# Designing a minibinder against a Bacteroidota ATP-binding protein

A surface that mixes oily and charged groups poses a double problem: a binder must cover the nonpolar side chains without stranding charges away from water. The target here, an ATP-binding protein from Bacteroidota, presented such a site, built mostly from helices. All complexes were modeled, and every binding outcome is a prediction drawn from them, not a measurement.

Target sequence: MQKEIIVIIGGPGTGKSSIIDSLVAKGYCCYPEISREVTLEAQKRGIEQLFLEDPLLFSQMLLDGRVKQYNNAQNEAHTMVFIDRGIPDVVAYLDYIGDSYPDHFDLACRENNYTKIFILPPWEEIYQSDSERYENFEQAKTIYKHLIETYQKYGYHLIEVPKDSVDNRILYILDKI

Starting binder, 73 residues: NEEEDREVKEFLDLLAKRDEKGMFKVGKYLTNDVYHQVIKYLKERSDDPDKREMLGIAIALFFMHLDGMLDDN

Co-folded model of the target and the binder:
Amino acid sequence: MQKEIIVIIGGPGTGKSSIIDSLVAKGYCCYPEISREVTLEAQKRGIEQLFLEDPLLFSQMLLDGRVKQYNNAQNEAHTMVFIDRGIPDVVAYLDYIGDSYPDHFDLACRENNYTKIFILPPWEEIYQSDSERYENFEQAKTIYKHLIETYQKYGYHLIEVPKDSVDNRILYILDKI
Amino acid sequence: NEEEDREVKEFLDLLAKRDEKGMFKVGKYLTNDVYHQVIKYLKERSDDPDKREMLGIAIALFFMHLDGMLDDN
Repeated sequence: MQKEIIVIIGGPGTGKSSIIDSLVAKGYCCYPEISREVTLEAQKRGIEQLFLEDPLLFSQMLLDGRVKQYNNAQNEAHTMVFIDRGIPDVVAYLDYIGDSYPDHFDLACRENNYTKIFILPPWEEIYQSDSERYENFEQAKTIYKHLIETYQKYGYHLIEVPKDSVDNRILYILDKI
Repeated sequence: NEEEDREVKEFLDLLAKRDEKGMFKVGKYLTNDVYHQVIKYLKERSDDPDKREMLGIAIALFFMHLDGMLDDN
């Protein structure tokens, strides 16, 4: 039976957290979003520590964490593993921020291959209910385009999940696996 | 504009002071354009070790901002 390593991507205002929470509640194997853990580790090390050697230290911590999730997913006994965001997300954000990065970021994206990629589009109604900053919705659409372009650069076919109820979105995802 | 110029200056001052609470509090409300301007300013001056450290902080905060991690209580 072929192992499926499935990544779900999407920025703020896409309903991604509701999808992941529902998959967990239904008993699927899900690896969580790591940005919060990396943020807390960075805060624990102190702001000064983030920059003593490398302005990309935070990005490197994210990269390392997502590579670790990939390796853990490969070793997972479950034949279907969901991961909240992927290694190429780091490169997509760095491209958006306008910063360059060492070749090993690109190498990590090329060497660690997921089997399915689902992308959640930004949804204006959800975005506004989750945020007081309406002016940023156009920027959420720009980040969405950067995510698509980056994942396609690494050879992925992205499966867009329609705007719908959480239950219908999960049925759609499961049908496409 | 004048508001963005003031925000850029304020954030640069917070970065220079390494005022962590101020950076998270203020950074939460900044637009992406203000972040881009701050990062551009710092990259142009990254030969200065202090500016290079500030650049690293700004990049990390922008990552967190894009993910909504500065909105956490």

The binder initially leaned on its fourth helix, where Phe63 lay among target Phe58, Leu62, Tyr93, Leu94 and Ile97, and Asp67 formed a salt bridge with target Arg85. Each variant was made from, and compared with, the best design so far, at first this starting binder. All substitutions were in the binder.

1. Arg52→Tyr with Met64→Phe was predicted to diminish binding sharply. Position 52 still touched target Pro55, and position 64 still met target Thr39 and Phe58, but the pose shifted and binder Asp72 lost its salt bridge to target Arg36. A rigid ring may have fitted poorly where flexible methionine had lain.

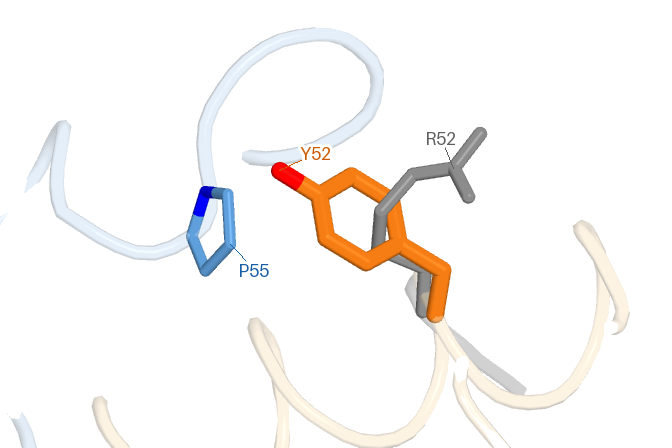
Arg52→Tyr beside target Pro55, with the old side chain gray, the new one orange and target residues blue, as in all close-ups. In every panel, a dashed line is a polar contact in that particular model; some don't hold up in repeat predictions, and the text doesn't count them.

2. With Lys28→Asp and Glu53→Trp, predicted affinity decreased. Asp28 gained a salt bridge to target Arg133, while Trp53 exchanged target Phe51 for Glu48 and Leu52. Binder Phe63 and Leu66 each lost a contact, which perhaps outweighed these peripheral gains.

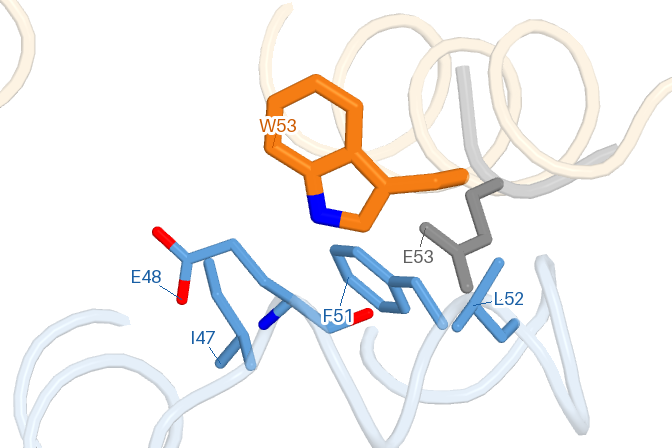
Glu53→Trp with target Ile47, Glu48, Phe51 and Leu52.

3. The variant carrying Glu20→Gly and Phe24→Tyr, both in helix 2, was expected to be a stronger binder and became the best design so far. Tyr24 kept the contact with target Gln43 and added Ile47, from which position 20 largely withdrew. An aromatic ring plausibly suited that isoleucine better than a charged neighbor had.

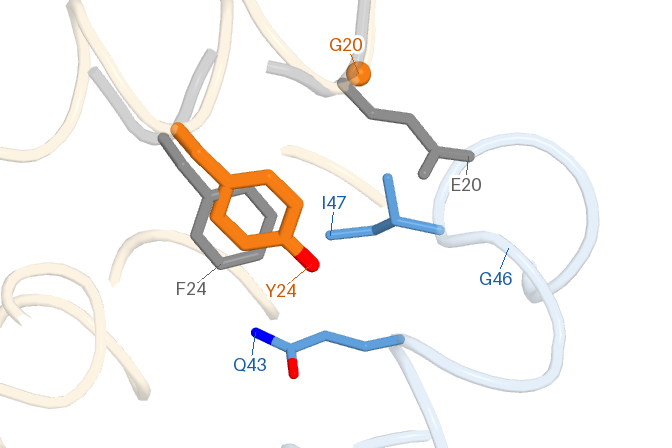
Phe24→Tyr and Glu20→Gly near target Gln43, Gly46 and Ile47.

4. Asn32→Pro and Ile59→Lys together were predicted to boost binding, and both were carried forward. Pro32, in helix 3, gave up a hydrogen bond to target Tyr96 but stayed against Gln139. Isoleucine had merely rested on target Asp99; Lys59 paired with its charge, hydrogen-bonded to the Gly98 backbone and lay along Ile97. This chemical match may have helped, although the pose also moved.

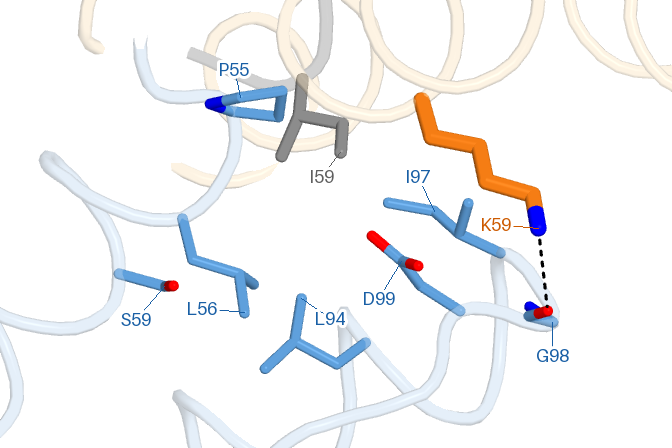
Ile59→Lys with target residues including Ile97, Gly98 and Asp99.

5. Gly20→Glu with Lys59→Ile, restoring two original residues, decreased predicted affinity greatly. Ile59 only grazed the target, without lysine's salt bridge or hydrogen bond, and Glu20 scarcely reached target Ile47. The pose shifted, and helix 2 lost contacts with target Glu48 and Phe51. Gly20, Lys59 or both evidently mattered.

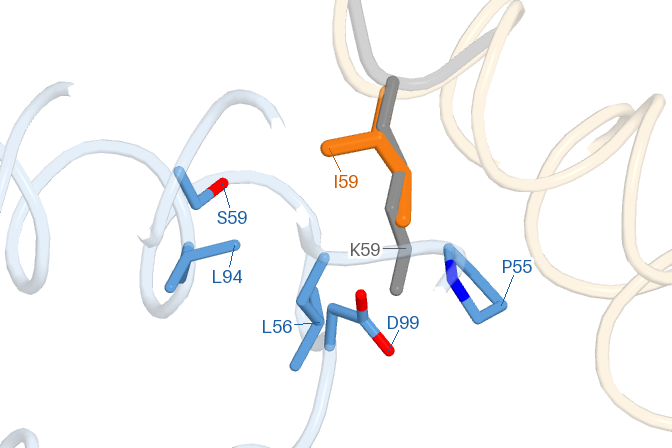
Lys59→Ile near target Pro55, Leu94 and Asp99, with the old binder laid onto the new pose.

6. A much weaker binder was expected from His36→Val with Met64→Leu. Val36 still touched target Tyr96 but could not hydrogen-bond to it. In an altered pose, Leu64 kept target Phe58 but traded Ile47 and Phe51 for Ser35 and Thr39. Branched leucine may have been unable to reproduce methionine's reach.

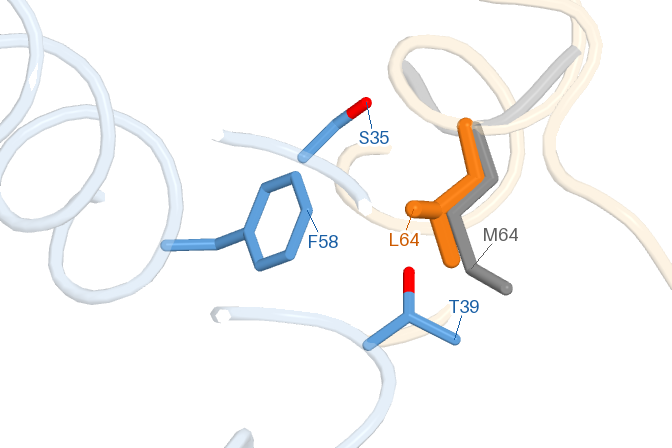
Met64→Leu with target Ser35, Thr39 and Phe58, the old binder superimposed on the new pose.

7. Arg18→Glu and Asp67→Ser were predicted to diminish binding severely, and the binder could not be placed reliably. Arg18, in a loop, had only brushed target Leu52. Asp67 had bridged target Arg66 and Arg85 while touching Leu62 and Tyr93. Serine, small and neutral, probably offered this pocket too little, though the charge reversal at 18 may have contributed.

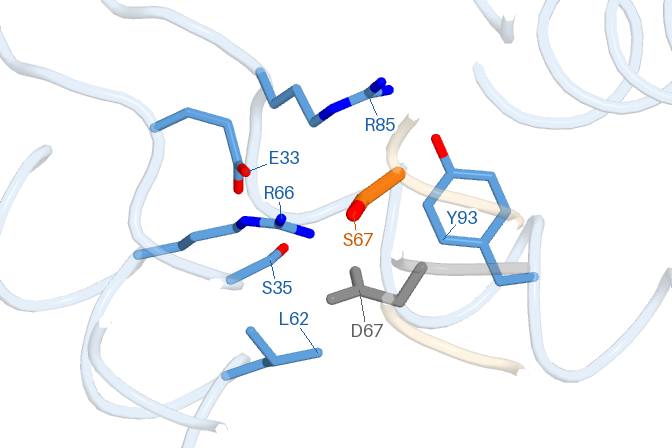
Asp67→Ser with target residues including Leu62, Arg66, Arg85 and Tyr93.

8. Predicted affinity fell steeply with Ala60→Tyr and Phe63→Thr, leaving no trustworthy pose. Ala60 had sat against target Pro55, and Phe63 had filled a hollow lined by target Leu62, Val90, Tyr93, Leu94 and Ile97. Crowding at the first position or an emptied cavity at the second could explain the loss.

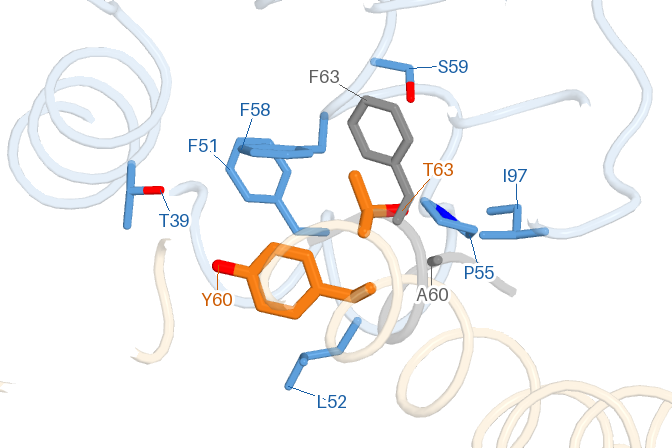
Phe63→Thr and Ala60→Tyr near target Pro55, Phe58, Ser59 and Ile97.

9. Asp33→Lys with Asp67→Phe left predicted affinity essentially unchanged, and neither was retained. Position 33 lost its hydrogen bond to target Gln139, along with an unfavorable proximity to Glu135. Phe67 surrendered both salt bridges but lay against target Leu62, Arg85 and Tyr93. Arginine can pack against aromatic rings, so surface contact may have substituted for charge pairing.

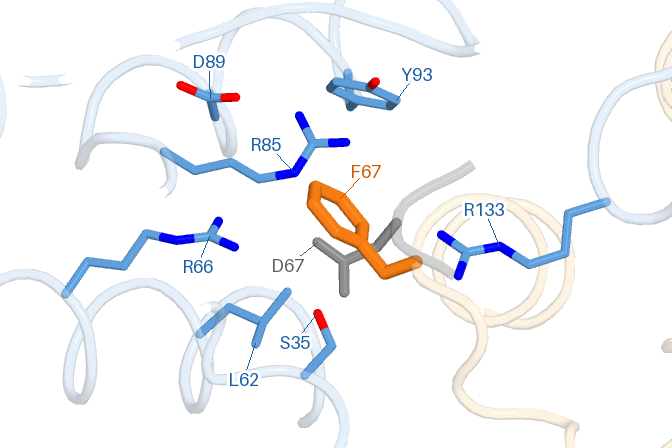
Asp67→Phe among target Leu62, Arg66, Arg85 and Tyr93.

10. The variant with Lys21→Leu and Leu66→Met was expected to be a far weaker binder, and its placement was uncertain. Lys21 had lain against target Glu48, and Leu66 against target Tyr93, Tyr96 and Ile97. Removing a positive charge beside an acid, or reshaping a snug hydrophobic contact, might have been responsible.

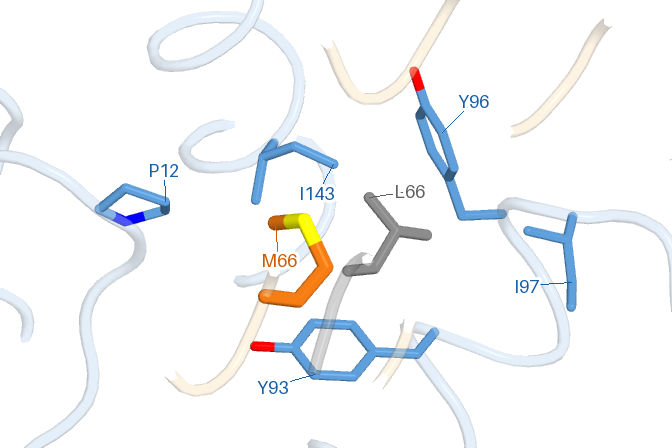
Leu66→Met near target Tyr93, Tyr96, Ile97 and Ile143.

11. Tyr24→Trp and Leu61→Phe made little difference to predicted affinity and were not kept. Trp24 lost the hydrogen bond to target Gln43 but found the Glu48 backbone and reached Thr39, Phe51 and Phe58. Phe61 touched target Phe51, as leucine had. Binder Lys21, Phe63 and Met64 each shed a contact, possibly offsetting the gains.

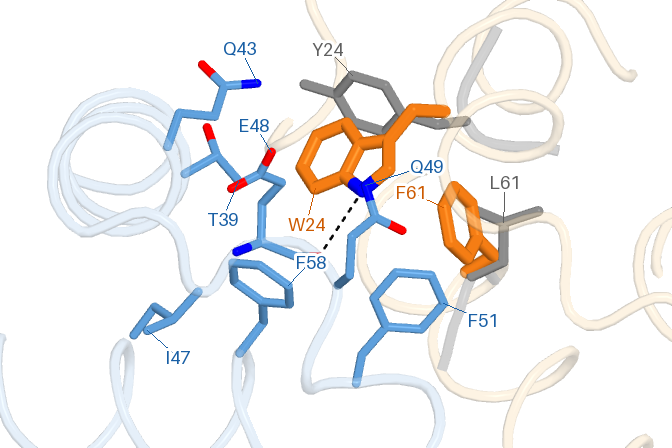
Tyr24→Trp and Leu61→Phe with target Gln43, Glu48, Phe51 and Phe58.

12. Ile57→Leu with Leu66→Ile was predicted to diminish binding. Leu57 kept target Leu52 but lost Phe51. Ile66 retained leucine's partners and added target Ile143, yet binder Asp67 lost its salt bridge to target Arg66. Swapping isomers preserves size and hydrophobicity, so branching itself seemed to matter.

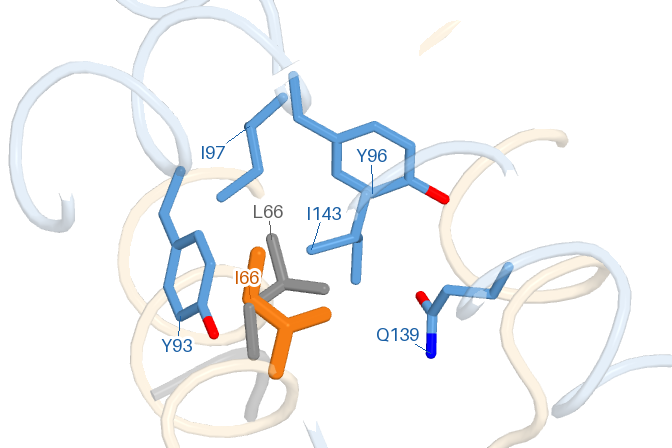
Leu66→Ile with target Tyr93, Tyr96, Ile97 and Ile143.

13. With Arg18→Lys and Asp67→Glu, predicted affinity held about steady, and the best design so far stood. Lys18 remained marginal to the interface. Glu67 preserved the salt bridges to target Arg66 and Arg85, though it lost the hydrogen bond to Ser35 and approached the like charge of Glu33. The pocket apparently tolerated a longer acid.

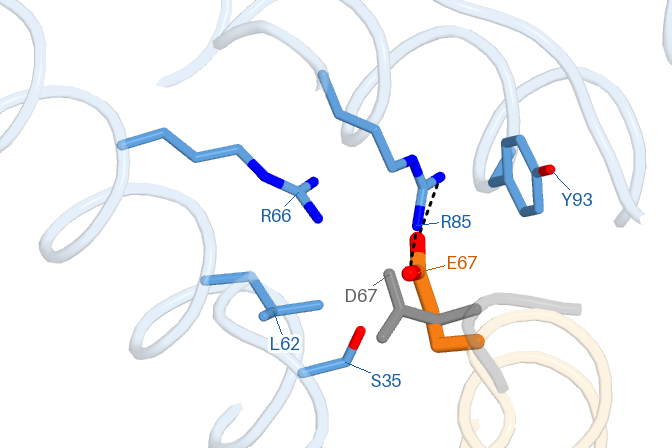
Asp67→Glu with target Ser35, Arg66, Arg85 and Tyr93.

14. Met64→Gly and Leu66→Val caused a large decrease in predicted affinity. Glycine abandoned target Ile47 and Phe51 and hardly reached Phe58, while the shorter valine lost target Ile97. Both stripped away nonpolar contact, and glycine may also have destabilized helix 4.

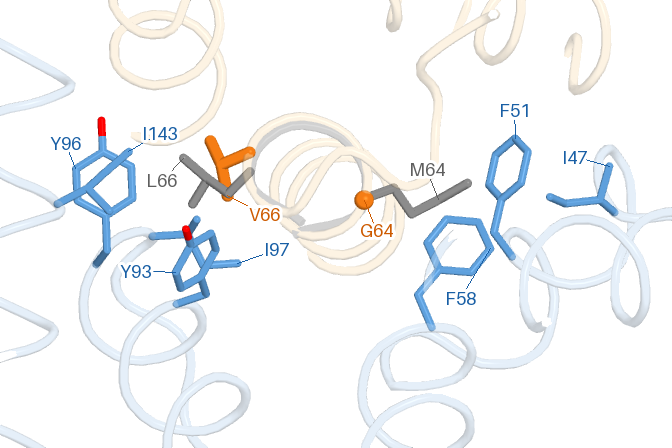
Leu66→Val and Met64→Gly near target Phe51, Phe58, Tyr93 and Ile97.

15. Phe62→Arg with Phe63→His was predicted to diminish binding drastically, and no dependable pose emerged. Phe62 had covered target Tyr96 and Ile97, beside the hollow occupied by Phe63. Polar replacements would probably pay to shed water there without finding compensating partners.

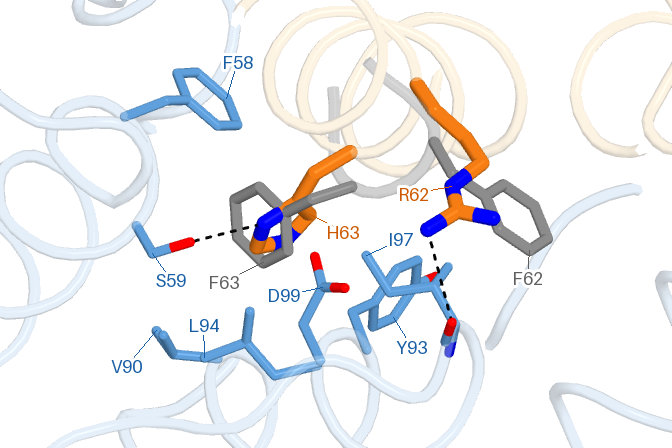
Phe63→His and Phe62→Arg near target Val90, Tyr93, Leu94 and Ile97.

16. His36→Phe with Asp67→Phe was expected to give a stronger binder, and both were adopted. Phe36 gave up the hydrogen bond to target Tyr96 but covered both Tyr96 and Ile97. Phe67 again lay against target Leu62, Arg85 and Tyr93, with a backbone hydrogen bond to Ser35. Variant 9 had shared Phe67 without improving, so the difference could reflect Phe36, the retention of Asp33, or both.

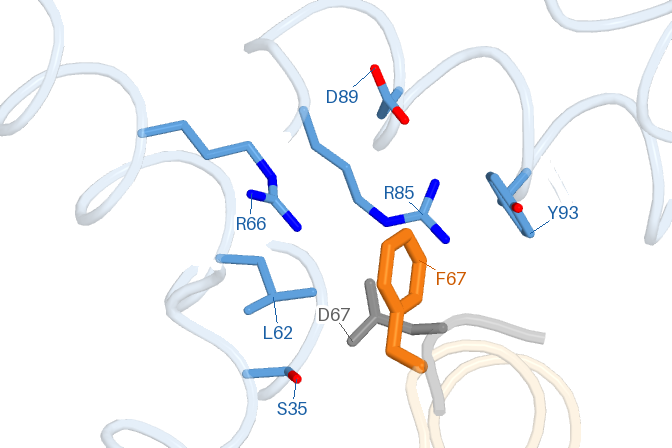
Asp67→Phe with target Ser35, Leu62, Arg85 and Tyr93.

Variant 16 was the best overall, with a confidently modeled interface and a predicted affinity far above that of the starting binder. It had accumulated Gly20, Tyr24, Pro32, Phe36, Lys59 and Phe67.

Final sequence: NEEEDREVKEFLDLLAKRDGKGMYKVGKYLTPDVYFQVIKYLKERSDDPDKREMLGIAKALFFMHLFGMLDDN

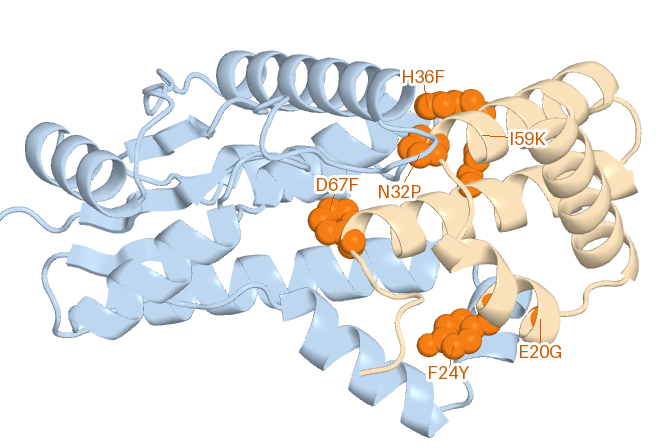
The final complex, with the target pale blue, the binder pale orange and side chains that differ from the start as orange spheres.

Because substitutions came in pairs, the preferences of single positions remained inferences. The predictions favored a hydrophobic face on binder helix 4: Phe63 in the hollow around target Leu62, Val90 and Leu94; Phe62 and Leu66 over target Tyr96 and Ile97; and flexible Met64 across target Ile47, Phe51 and Phe58. Position 67 accepted either an acid that paired with the target's arginines or a phenyl ring that packed against Arg85 and Tyr93.

Around that core, the predictions favored aromatic side chains at binder positions 24 and 36, glycine at 20, and lysine at 59, beside target Asp99. They argued against polar residues at 62 and 63, a bulky one at 60, serine at 67, and shrinking or reshaping the side chains at 57, 64 and 66, even with seemingly conservative replacements.